# Nanobody replacements against a Ruminococcus DUF7668 protein

The target is a DUF7668 domain-containing protein from an unclassified Ruminococcus.

Target sequence: MTEQEAKDLAEPIIKEIVNCMADRRYDLIPDSIGFQAEGITIEDFKEWAEDYLTDNELSHYDRYGVPIDFQPQYDKSLYHQFWVDFDKSGTSFEACYDLSTDGKLNDLTLITEFVLHEDGIKVYIVDLHVM

Starting nanobody, numbered sequentially like the target: QVQLVESGGGLVQAGGSLRLSCAASRRSVGIKGMAWFRQAPGKEREFVAKISVKSGATTYGDSVKGRFTISRDNAEYLVYLQMDSLKPEDTAVYYCAAILKRTTSVAPESFHYWGQGTQVTVSS

A model of the two together, with the target as the first chain:
């Protein structure tokens, strides 16, 4: 799988998660998306996301694609809001998206993992990473 | 994914001191607490100490209370275990662990991330 193929596969899923965060509709994140850590639920993820906003005196997350001038980039040496990192075995990749508020990137990144199987792809929310 | 890396283990004489460190590979908003556990050969993993990330509140296992101190560096996302007045019974592999939920539990099953461990050996 090429980097572009991985990004094309991940983008609609990342967009859906980010837009659910922006709309504060965590309940609309599809049940098919799991959590990498055992026993973690959507309520835990909501708590992580909302605690970050409170702790940093931020009111909301912007929808996917904000700031509007950013385009997905494949070259990690250039700043980009959305990128993928393959594991060494080639059986999974992380898809990472930098979140923003009021058109400005905050220091929080959504980390997801895509695990490739013969019969499909399983997606997991991994982390909200502070830069 | 988040990895925890322990350091500072080694060989020390009884009555001596060591300081263990634990570094997370990634700063995760989900980490609510960090802890140290230990496991001697042939024994179950034993709780040593836990610190809450937000409040800084600490909890200690009975066998180490008064001798060990858990602390963290808020700016560095590092957790330490200062071990004083070491005894041969403290010999074990020491593991760093992280929990992703707010809880008072110290059961190993409640922890979501684990390090590979660092050996501490206390000689007579």
């Amino acid at each position: 799988m090429t980097e572009q193929e991985a990004k094309d596969l991940a983008e609609p899923i990342i967009k859906e998660i980010v837009n659910c965060m922006a709309d504060r509709r965590y309940d609309l994140i599809p049940d098919s998306i799991g959590f990498q850590a055992e026993g973690i639920t959507i309520e835990d993820f909501k708590e992580w996301a909302e605690d970050y906003l409170t702790d940093n005196e931020l009111s909301h997350y912007d929808r996917y694609g904000v700031p509007i001038d950013f385009q997905p980039q494949y070259d990690k040496s250039l700043y980009h809001q959305f990128w993928v990192d393959f594991d060494k075995s080639g059986t999974s990749f992380e898809a990472c998206y930098d979140l923003s508020t009021d058109g400005k990137l905050n220091d929080l990144t959504l980390i997801t993992e895509f695990v490739l199987h013969e019969d499909g792809i399983k997606v997991y929310i991994v982390d909200l990473h502070v830069m | 994914q988040v990895q925890l890396v322990e350091s500072g283990g080694g060989l020390v004489q009884a009555g001596g001191s060591l300081r263990l460190s634990c570094a997370a590979s990634r700063r995760s908003v989900g980490i609510k607490g960090m802890a140290w556990f230990r496991q001697a050969p042939g024994k179950e993993r034993e709780f040593v100490a836990k610190i809450s990330v937000k409040s800084g509140a600490t909890t200690y296992g009975d066998s180490v209370k008064g001798r060990f101190t858990i602390s963290r560096d808020n700016a560095e996302y590092l957790v330490y275990l200062q071990m004083d007045s070491l005894k041969p019974e403290d010999t074990a592999v020491y593991y760093c662990a992280a929990i992703l939920k707010r809880t008072t539990s110290v059961a190993p099953e409640s922890f979501h991330y684990w390090g590979q461990g660092t050996q501490v050996t206390v000689s007579s």

All structures and binding outcomes here are computed rather than measured.

## Mutant 1

Could V29D in CDR1 give the binder a tighter hold on the target?

Prediction: No, a far looser hold. V29 nestles against target W48, Y52 and L128, and pairs its backbone with L128. The mutant has no reliable pose, probably because this hydrophobic patch cannot accommodate a charge.

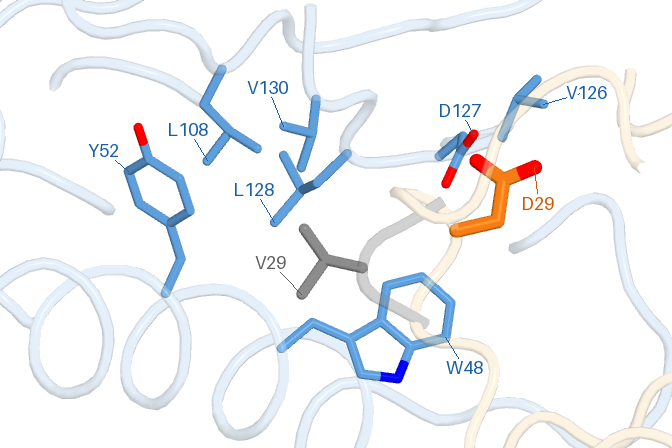
V29D overlaid on the earlier pose near target W48, Y52 and L128, with the old side chain gray, the new orange and target residues blue. In every panel, a dashed line is a polar contact in that particular model; only those that persist from model to model count as bonds in the text.

## Mutant 2

Would the CDR1 mutant R27V/K32T outcompete the working design?

Prediction: No, it would plausibly lose badly. V27 keeps its backbone bonds to target H129 and V130 but drops arginine's hydrogen bond to M131. T32 forfeits the salt bridge to target D51, although binder K54 gains one. Either loss could matter.

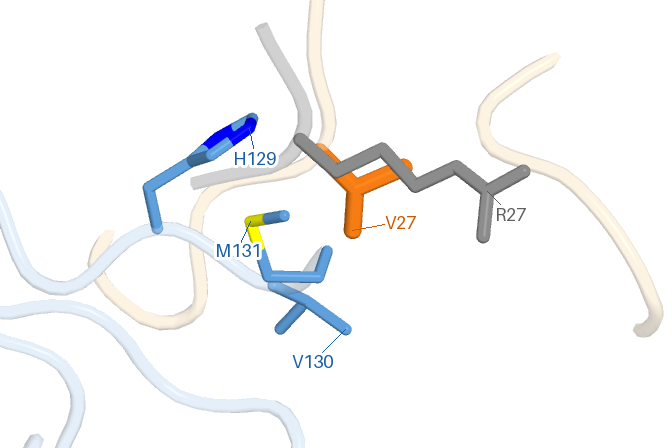
R27V beside target H129, V130 and M131.

## Mutant 3

Does S28P in CDR1 give better affinity than the working design has?

Prediction: No, poorer affinity. Serine hydrogen-bonds to target D127. Proline only rests against it, and having no donor for the carboxylate likely explains the decline.

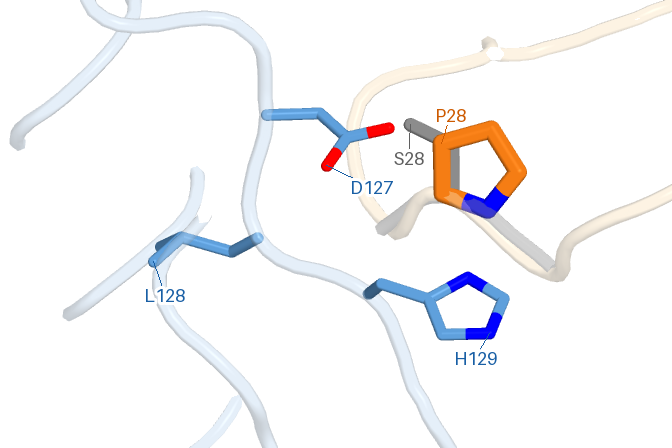
S28P beside target D127, L128 and H129.

## Mutant 4

What does K32Y in CDR1 do to binding?

Prediction: It enhances binding. Lysine offers a salt bridge to target D51. Tyrosine hydrogen-bonds to D51 and the E47 backbone while packing against E47 and W48. A broad ring with a polar tip seems to suit this helix. K32Y joins the working design.

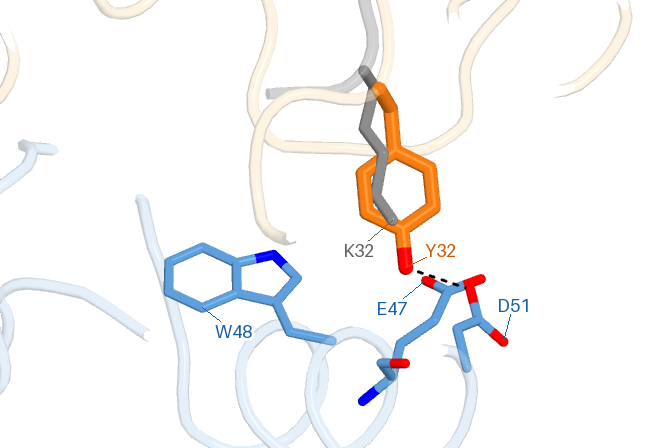
K32Y beside target E47, W48 and D51.

## Mutant 5

Is the CDR1 mutant R26S/S28N/G30R a stronger or weaker binder than the working design?

Prediction: Much weaker. Previously, R26 meets target E94 and H129, S28 bonds to D127, and G30 grazes W48. No dependable pose remains. Arginine may crowd glycine's small space, but the three effects cannot be separated.

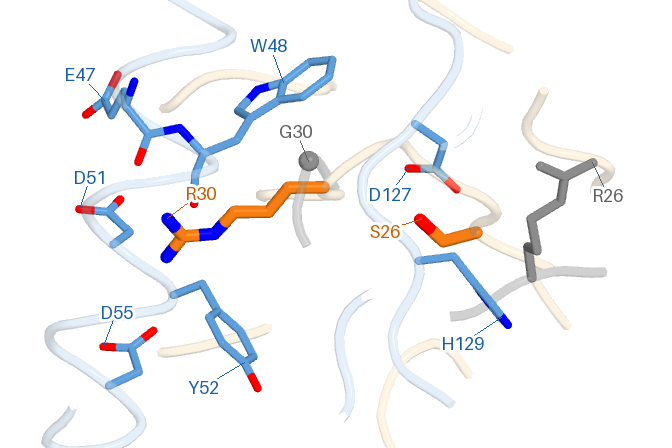
G30R and R26S overlaid on the earlier pose near target W48, D127 and H129.

## Mutant 6

Does the S28R mutant bind less or more avidly than the working design?

Prediction: Less avidly. Arginine lies against target W48 and D127 and bonds to the V126 backbone, but serine's hydrogen bond to D127 disappears. That short polar link apparently matters more than extra reach.

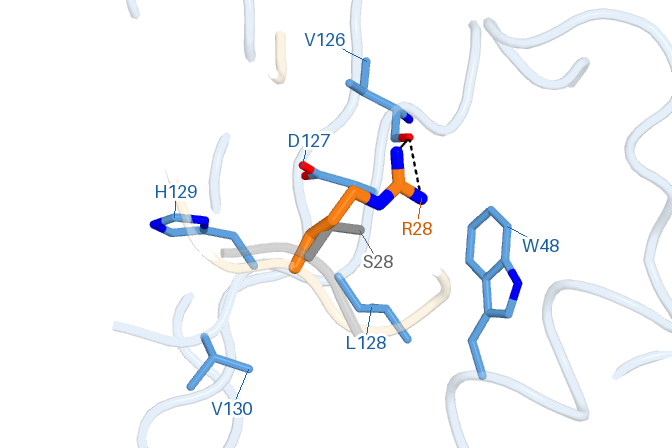
S28R beside target W48, V126 and D127.

## Mutant 7

Could L100E in CDR3 tighten the binder's hold?

Prediction: No, it loosens it greatly. L100 sits against target I40 and W48, with a backbone hydrogen bond to W48. Glutamate leaves no credible pose, probably because it brings negative charge to a greasy spot on an acidic face.

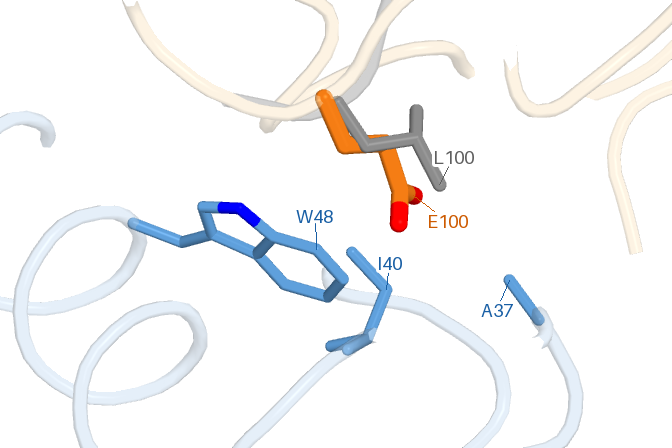
L100E overlaid on the earlier pose near target A37, I40 and W48.

## Mutant 8

Would S28L/Y32S outcompete the working design?

Prediction: No, it would likely fall far behind. The replacements remove both the hydroxyl that bonds to target D127 and the ring that covers E47 and W48. The pose becomes uncertain, perhaps because CDR1 loses two supports at once.

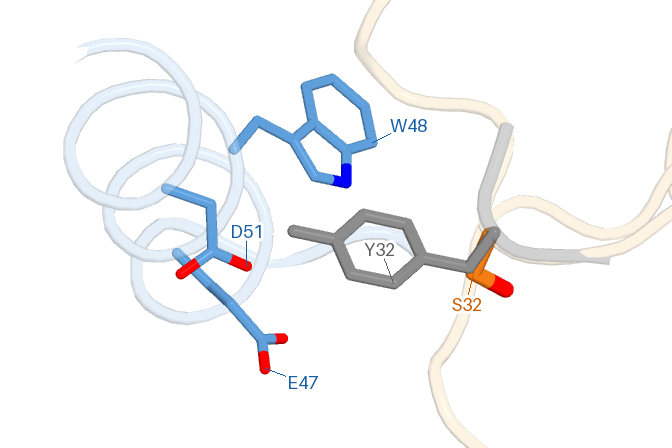
Y32S beside target E47, W48 and D51.

## Mutant 9

Does S28L with K101R in CDR3 improve on the working design's affinity?

Prediction: No, affinity is poorer. R101 reproduces lysine's salt bridge to target D44 and hydrogen bond to the G39 backbone. L28 touches target D127 without bonding to it, making it the likelier cause, though neither replacement is tested alone.

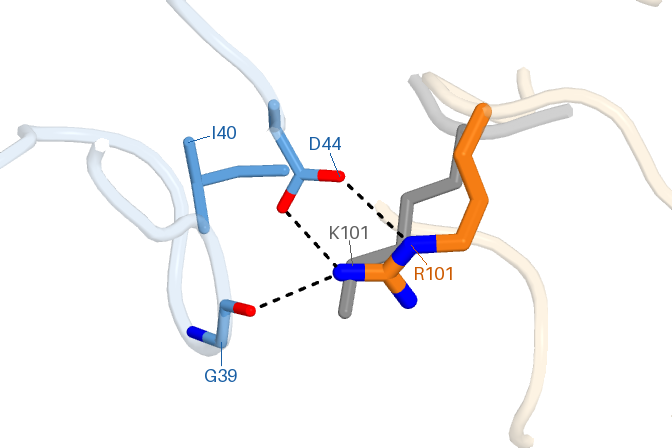
K101R beside target G39, I40 and D44.

## Mutant 10

How do G30S in CDR1, S52D in CDR2 and Y113R in CDR3 together affect binding?

Prediction: Binding is enhanced. Where glycine only brushes target W48, S30 packs against it and hydrogen-bonds to D127. R113 trades tyrosine's contact with target A37 for a hydrogen bond to Q36. Binder position 52 makes no lasting contact either way.

The new bonds may outweigh the loss of binder R27's backbone bond to H129 and L100's packing on W48, but no single replacement can take credit. All three enter the working design.

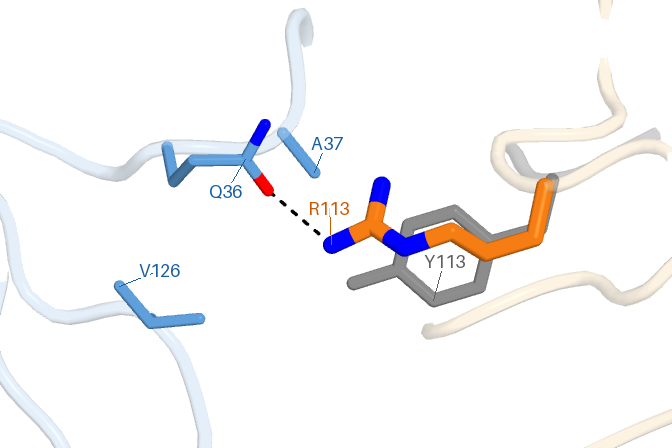
Y113R beside target Q36, A37 and V126.

## Mutant 11

Is the CDR1 mutant R27P/S28E/S30M stronger or weaker than the working design?

Prediction: Far weaker, with no trustworthy pose. Both serines that bond to target D127 are gone, and glutamate may repel it. Proline could also disturb position 27's backbone pairing with target V130. Any of these might contribute.

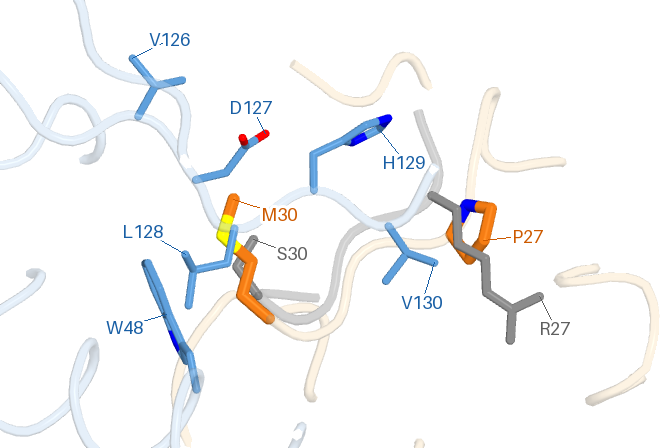
S30M and R27P beside target W48, D127 and V130.

## Mutant 12

Does S28A with R102K in CDR3 bind less or more avidly than the working design?

Prediction: Much less avidly. K102 preserves arginine's salt bridges to target E47 and D51, whereas A28 loses the D127 hydrogen bond. Binder V29 and Y32 also lose packing on target L108 and E47, respectively. The missing hydroxyl is a suspect, but the contacts do not fully explain so large a drop.

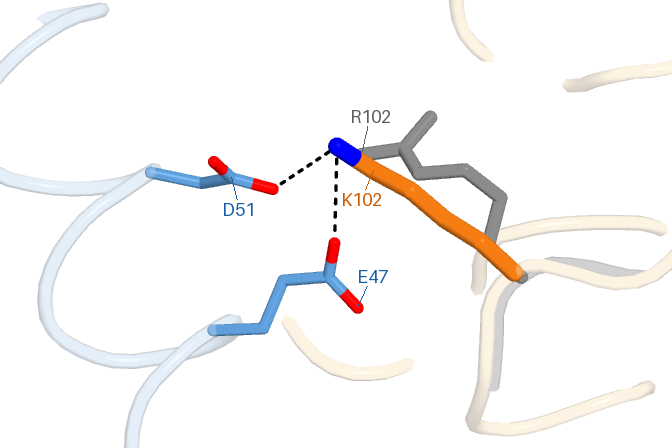
R102K beside target E47 and D51.

## Mutant 13

Could R26F/S28T in CDR1 give a tighter hold?

Prediction: Yes, a tighter hold. F26 leans on target H129, as arginine does. T28 keeps the hydrogen bond to target D127 and adds one to the L128 backbone, while binder H112 gains one to the E38 backbone. Retaining a small hydroxyl side chain probably helps, though F26 may contribute too. The working design takes both replacements.

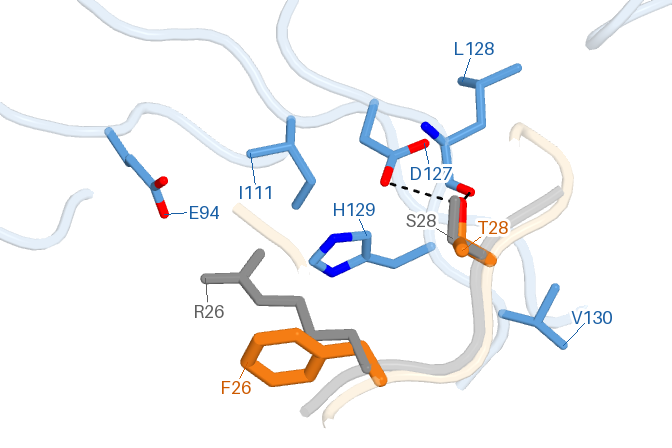
S28T and R26F beside target D127, L128 and H129.

## Mutant 14

Would L100I outcompete the working design?

Prediction: No, it would plausibly lose. Isoleucine keeps the backbone bond to target W48 and adds packing on I40 and W48, yet binder H112 loses its bond to E38. Branching nearer the backbone may shift CDR3, but the contacts leave the cause unclear.

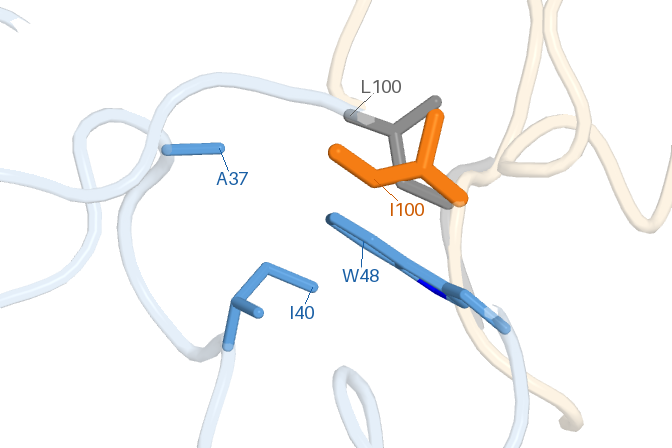
L100I beside target A37, I40 and W48.

## Mutant 15

Does Y32H give better affinity than the working design has?

Prediction: No, poorer affinity. Histidine only skims target E47, W48 and D51, losing tyrosine's packing and both hydrogen bonds. The smaller ring seems unable to span this site.

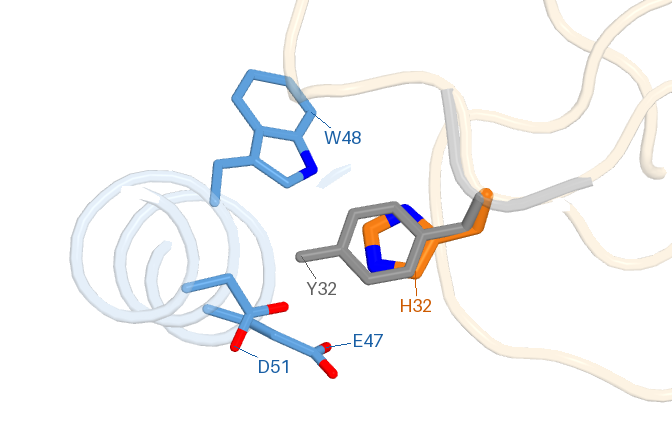
Y32H beside target E47, W48 and D51.

## What this target wants

The best design carries R26F, S28T, G30S, K32Y, S52D and Y113R. It has a confidently modelled interface and is predicted to bind far better than the starting nanobody.

Final sequence: QVQLVESGGGLVQAGGSLRLSCAASFRTVSIYGMAWFRQAPGKEREFVAKIDVKSGATTYGDSVKGRFTISRDNAEYLVYLQMDSLKPEDTAVYYCAAILKRTTSVAPESFHRWGQGTQVTVSS

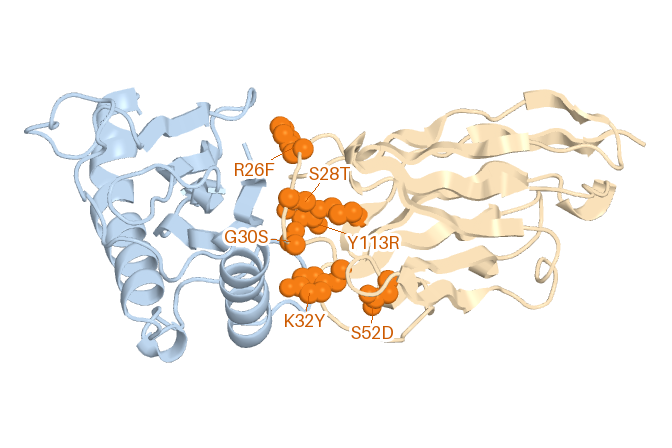
The final complex, with the target pale blue, the binder pale orange and side chains that differ from the start as orange spheres.

In CDR1, the predictions favor backbone pairing of binder positions 27 and 29 with target V130 and L128, and hydrophobic V29 against W48, Y52, L108 and L128. They favor tyrosine at 32, spanning target E47, W48 and D51, and a small hydroxyl side chain at 28 for D127. Binder S30, F26 and R113 also make contacts, though each is supported only in combination.

Elsewhere, the favored design keeps leucine at 100, its backbone bonded to target W48, and H112 against A37 and I40. Positive side chains meet the acidic helix: binder K54 pairs with D55, K101 with D44, and R102 with E47 and D51.

The predictions argue against acidic residues at binder positions 29 and 100, losing the hydroxyl at 28, and shrinking Y32. Even a conservative replacement such as L100I can weaken modelled binding.